# Side-chain replacements in an antibody against MORN repeat-containing protein 1

The starting design is an antibody Fv modelled against the strands of MORN repeat-containing protein 1, or possibly just one domain of that protein.

Target sequence: MEVAKQNYYVGETSNQLRDGYGVYYYANRFFRYEGDWVKGKKHGHGKLLMKDGSYYEGEFKDGEIDGHGFRKWEATGDNYSGEFLKGEMHGHGVMNYADGSQYRGEFDHNQRHGTGVLTDRGGNEYEGAWYKNKKHGQGVQTFL

Starting design: VH: EVQLVESGGGLIQPGGSLRLSCAASGLFPFSFKMSWVRQAPGKGLEWVSVIRLNGSAKYADSVKGRFTISRDNSKNTLYLQMNSLRAEDTAVYYCARVMIGDDSWGQGTLVTVSS VL: DIQMTQSPSSLSASVGDRVTITCQASQDIGYGLNWYQQKPGKAPKLLIYDADKLYTGVPSRFSGSGSGTDFTFTISSLQPEDIATYYCQQGVPQPNTFGQGTRLEIK

Numbering is sequential along each chain. The heavy chain rests against the target's Y21, H45, E57 and F70 and forms salt bridges with its E34, D36, K47 and E57. The light chain covers the target's Y8, V10, V23 and Y25, and its aspartates pair with R29 and R32.

All structures and binding changes here are computed, not measured. Each trial starts from the best design so far, called the incumbent, and is compared with it.

## 1. Heavy-chain F32I

Does heavy-chain F32I gain or lose affinity for the target?

Neither: predicted affinity is about the same, and the starting design stays. In CDR-H1, phenylalanine lies against the target's Y21, G35, H45 and G46. Isoleucine gives up Y21 and G35 but leans on E57 and keeps the backbone hydrogen bond to it, so an aromatic ring appears dispensable here.

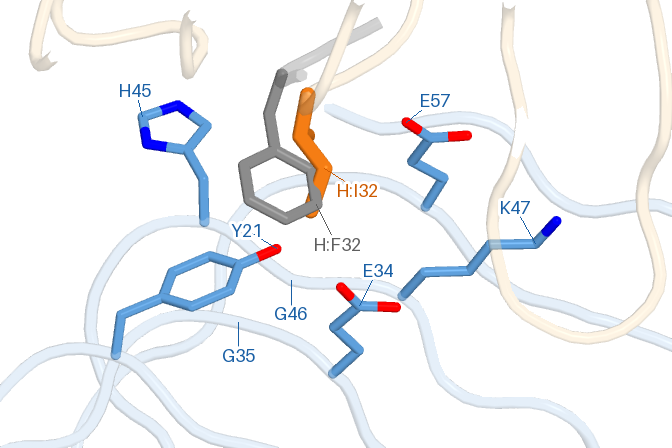
Heavy-chain F32I near the target's Y21, H45, G46 and E57, with the old side chain gray, the new one orange and target residues blue. Only one of the repeated predictions is pictured each time, with dashes for its possible hydrogen bonds; the text counts only contacts that most of the models share.

## 2. Heavy-chain M99E

How does heavy-chain M99E alter the interaction?

The predicted interaction is diminished, and the replacement is dropped. This CDR-H3 methionine rests on the target's E34 and K47. Glutamate makes a salt bridge with K47 but also sits close to the negatively charged E57. Repulsion and the lost contact with E34 may outweigh the new pairing.

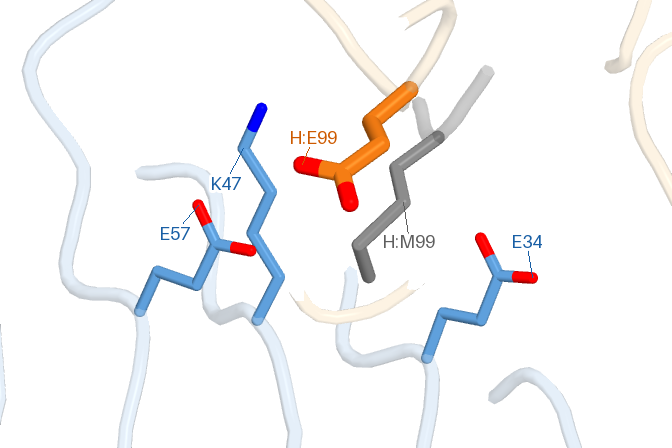
Heavy-chain M99E with the target's E34, K47 and E57.

## 3. Light-chain G32L

What is the likely effect of light-chain G32L?

A gain in predicted binding, which makes this the incumbent. The CDR-L1 glycine offers only a backbone hydrogen bond to the target's Y25. Leucine nestles against V23, Y25 and R32, plausibly shielding a largely nonpolar strand surface from water. Light-chain Y31 now supplies a backbone bond to Y25, and light-chain P93 settles onto the target's Y21 and V23.

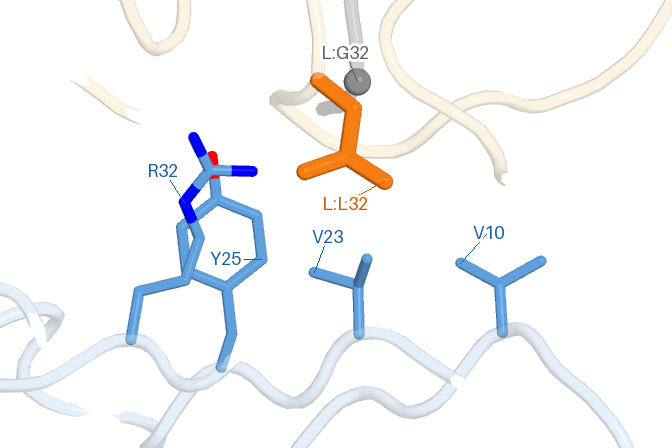
Light-chain G32L with the target's V10, V23, Y25 and R32.

## 4. Heavy-chain F28P

Does heavy-chain F28P push affinity up or down?

Neither direction, by the prediction, so the incumbent stands. Phenylalanine at this CDR-H1 position touches the target's E57 and F70, while proline retains only F70. The contact with E57 seems to contribute little.

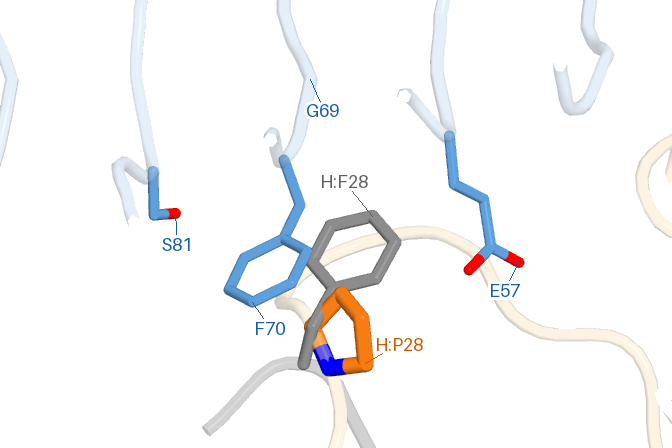
Heavy-chain F28P with the target's E57, G69 and F70.

## 5. Heavy-chain F28P and L53W

What should we expect from heavy-chain F28P and L53W together?

They are expected to enhance binding, and both are carried forward. Proline again touches only the target's F70. In CDR-H2, leucine simply rests on the target's H45, whereas tryptophan, with its ring NH, can also hydrogen-bond to it. Since F28P alone makes little difference, L53W probably supplies the gain.

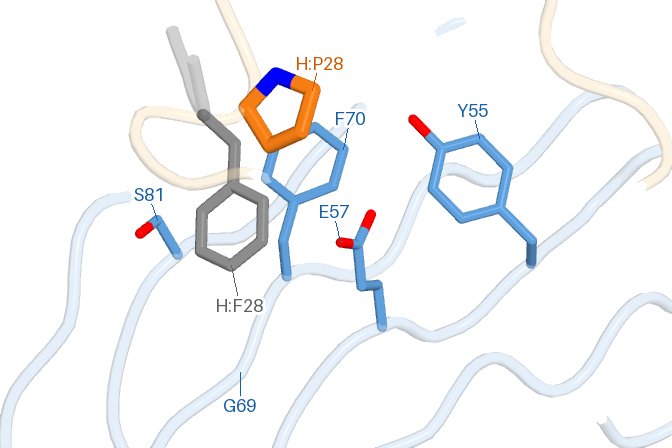
Heavy-chain F28P with the target's Y55, E57, G69 and F70.

## 6. Light-chain G30Y

Would light-chain G30Y raise or lower binding relative to the incumbent?

It is predicted to lower it sharply and is not kept. This CDR-L1 glycine only grazes the target's Y8, while tyrosine lies against Y8 and Y25. However, hydrogen bonds disappear between light-chain Y31 and target Y25, and between heavy-chain W53 and target H45. The loop may need glycine's small size or backbone freedom.

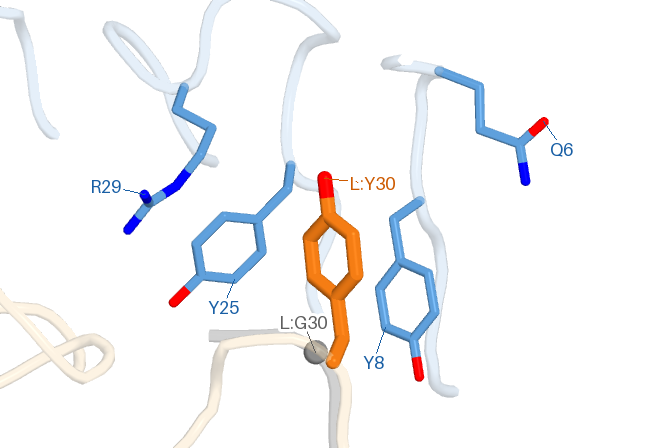
Light-chain G30Y with the target's Y8, Y25 and R29.

## 7. Light-chain Q94L

Does the light-chain Q94L variant gain or lose affinity?

It loses predicted affinity, leaving the incumbent in place. In CDR-L3, glutamine brushes the target's Y21 and E34, and leucine brushes only Y21. Such faint contacts explain little, though a polar amide may suit the neighborhood of E34 better than a hydrocarbon does.

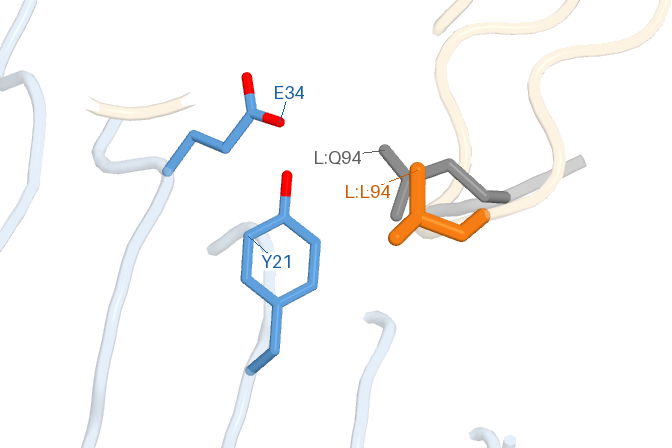
Light-chain Q94L with the target's Y21 and E34.

## 8. Light-chain L32G

What does light-chain L32G do to the interaction?

It diminishes the modelled interaction, so leucine stays. Packing against the target's V23 and Y25 dwindles to a faint touch on Y25. The antibody also shifts, and light-chain Y31 and heavy-chain W53 lose their hydrogen bonds to the target. Leucine may help seat the whole Fv.

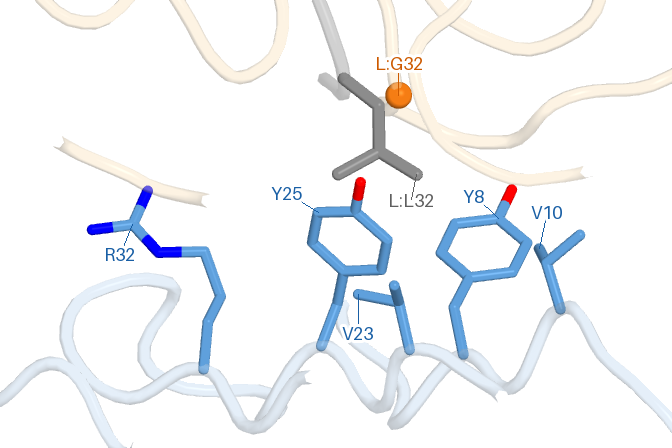
Light-chain L32G with the target's V23, Y25 and R32.

## 9. Light-chain L32A and P93I

What is the likely effect of combining light-chain L32A and P93I?

A large loss in predicted binding, and neither is kept. Alanine reaches the target's Y25 but not V23. In CDR-L3, proline lies on the target's Y21, G22 and V23, whereas isoleucine merely skims V10. Both positions let go of V23 and the antibody shifts, but their shares of the loss cannot be separated.

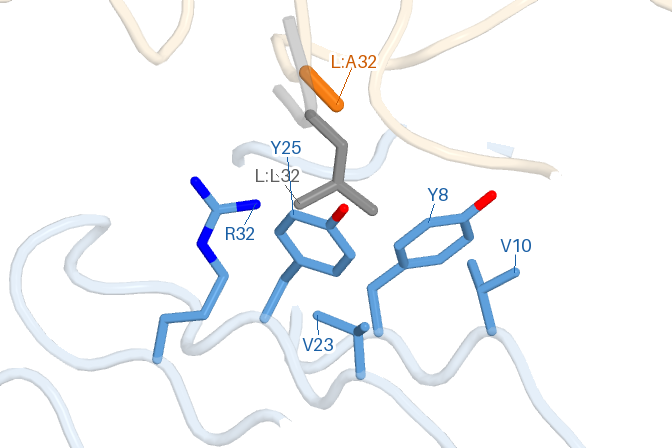
Light-chain L32A with the target's V10, V23 and Y25.

## 10. Light-chain L32V

Does light-chain L32V move affinity up or down?

Down, in the prediction, so the incumbent holds. Like leucine, valine contacts the target's V23 and Y25, and it adds a backbone hydrogen bond to Y25. Yet light-chain P93 comes off V23, and heavy-chain F32 no longer packs against target E57. The shorter side chain, branched nearer the backbone, may fit less well.

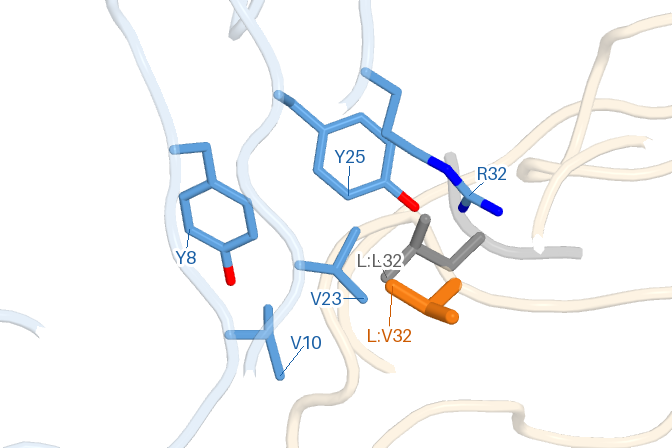
Light-chain L32V with the target's V23, Y25 and R32.

## 11. Heavy-chain I100V and light-chain I29F

What is expected of heavy-chain I100V paired with light-chain I29F?

Binding is expected to diminish greatly, and both are discarded. In CDR-H3, valine preserves isoleucine's packing on the target's R32 and L49 and its backbone bond to K47. In CDR-L1, phenylalanine loses isoleucine's backbone bond to the target's Y8 and scarcely reaches V10, while light-chain Y31 loses its bond to Y25. This suggests a disturbed CDR-L1, although neither replacement is tested alone.

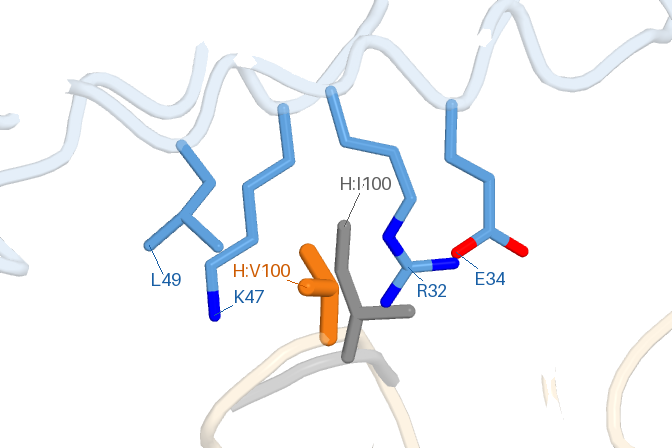
Heavy-chain I100V with the target's R32, K47 and L49.

## 12. Heavy-chain P28W

Would heavy-chain P28W raise or lower binding?

It is predicted to raise it, and this becomes the incumbent. Proline touches only the target's F70, while tryptophan spreads across E57, H68, G69 and F70. Phenylalanine, which also reaches E57, does about as well as proline, so the benefit probably comes from the broader ring extending over H68 and G69.

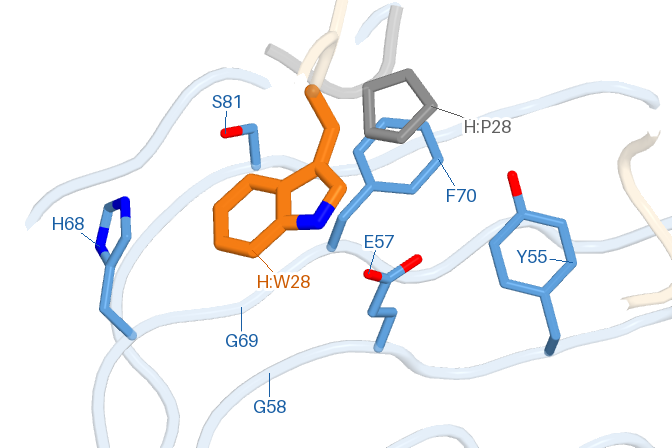
Heavy-chain P28W with the target's E57, H68, G69 and F70.

## 13. Light-chain G30Y

With heavy-chain W28 in place, does light-chain G30Y gain or lose affinity?

It loses a great deal of predicted affinity and is set aside. Glycine hardly meets the target's Y8 and Y25, while tyrosine presses on both and on V3. Meanwhile, heavy-chain W28 slips off the target's E57 and H68. As in trial 6, added bulk here seems to cost contacts elsewhere.

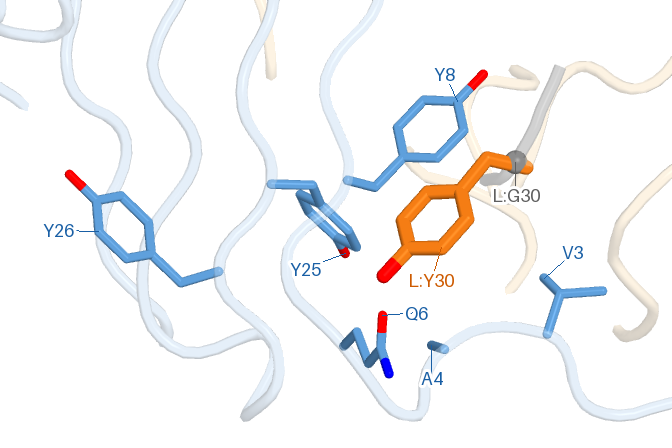
Light-chain G30Y with the target's V3, Y8 and Y25.

## 14. Light-chain Q94L

How does light-chain Q94L alter this incumbent's interaction with the target?

The computed interaction is much diminished, so glutamine stays. Leucine now packs against the target's Y21, replacing glutamine's light touches on Y21 and E34. Heavy-chain W28 loses target H68, and light-chain Y31 loses its bond to Y25. Other contacts form, however, so the size of the loss is not well explained.

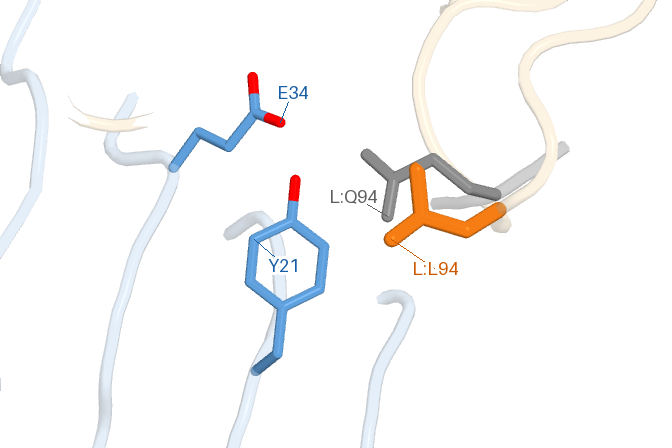
Light-chain Q94L with the target's Y21 and E34.

## 15. Light-chain L32G

What is the likely effect of light-chain L32G on this incumbent?

A large loss in predicted binding, and leucine is retained. Here it spans the target's Y8, V23, Y25 and R32, while glycine offers just a backbone hydrogen bond to Y25. Heavy-chain contacts with the target's H68 and E57 also drop away, again suggesting that leucine supports the wider interface.

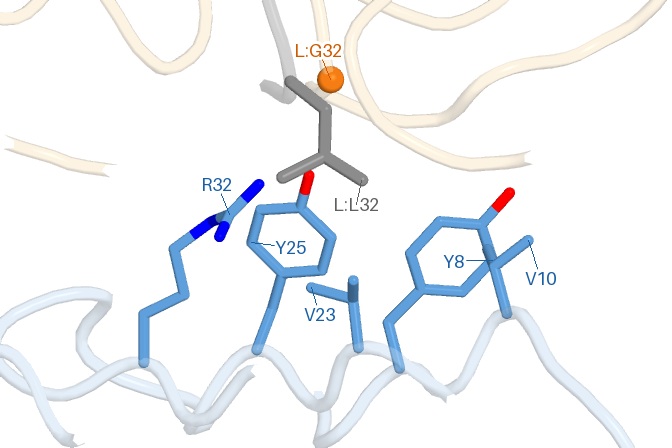
Light-chain L32G with the target's Y8, V23, Y25 and R32.

## 16. Heavy-chain V98I and light-chain Q94L

Do heavy-chain V98I and light-chain Q94L together push affinity up or down?

Down, according to the prediction, and neither is adopted. Position 98 in CDR-H3 has no stable target contact as either valine or isoleucine. Leucine again rests on the target's Y21, without glutamine's slight contact with E34. The loss is milder than with Q94L alone in trial 14, but the contacts do not show how V98I might soften it.

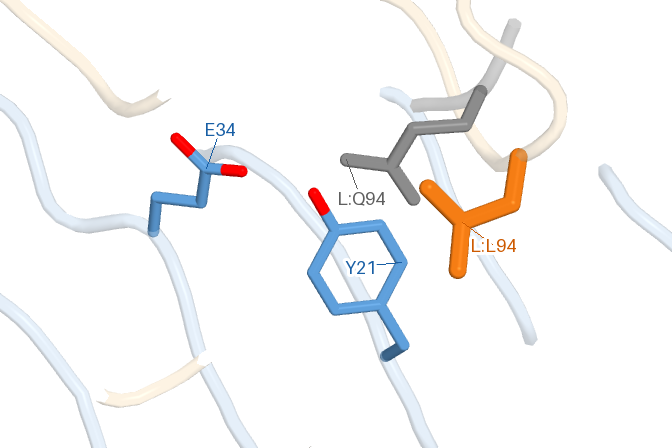
Light-chain Q94L with the target's Y21 and E34.

## What the target wants from a binder

The best design comes from trial 12. It carries heavy-chain F28W and L53W and light-chain G32L. It is predicted to bind far better than the start, with a confidently modelled interface.

Final design: VH: EVQLVESGGGLIQPGGSLRLSCAASGLWPFSFKMSWVRQAPGKGLEWVSVIRWNGSAKYADSVKGRFTISRDNSKNTLYLQMNSLRAEDTAVYYCARVMIGDDSWGQGTLVTVSS VL: DIQMTQSPSSLSASVGDRVTITCQASQDIGYLLNWYQQKPGKAPKLLIYDADKLYTGVPSRFSGSGSGTDFTFTISSLQPEDIATYYCQQGVPQPNTFGQGTRLEIK

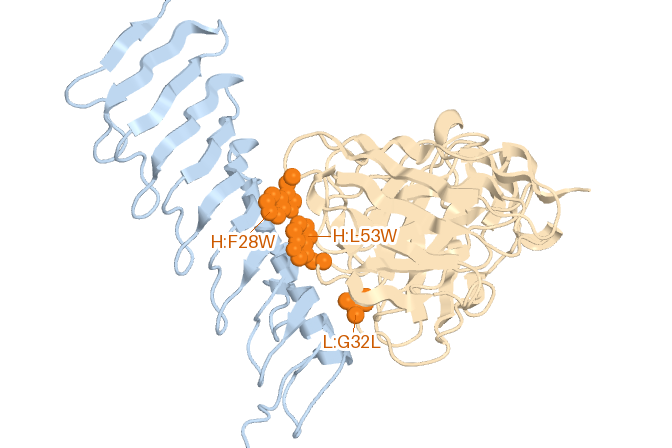
The final complex, with the target pale blue, the binder pale orange and side chains that differ from the start as orange spheres.

The predictions favor nonpolar and aromatic side chains fitted to the target's strands. Light-chain position 32 does best with leucine over the target's V23 and Y25, where glycine and valine fall short. Heavy-chain position 28 favors tryptophan across H68, G69 and F70, and heavy-chain position 53 appears to favor tryptophan for packing and hydrogen bonding with H45. Heavy-chain position 32 accepts phenylalanine or isoleucine.

Salt bridges persist from heavy-chain K33 to the target's E34, and from light-chain D50 and D52 to its R32 and R29, though no trial tests their value.

The predictions argue against a negative charge at heavy-chain 99 near the target's E57, tyrosine in place of light-chain G30, and leucine in place of light-chain Q94. They also disfavor light-chain L32A with P93I, and heavy-chain I100V with light-chain I29F. Added contact at one position is not enough on its own, and is best judged alongside what happens across the rest of the interface.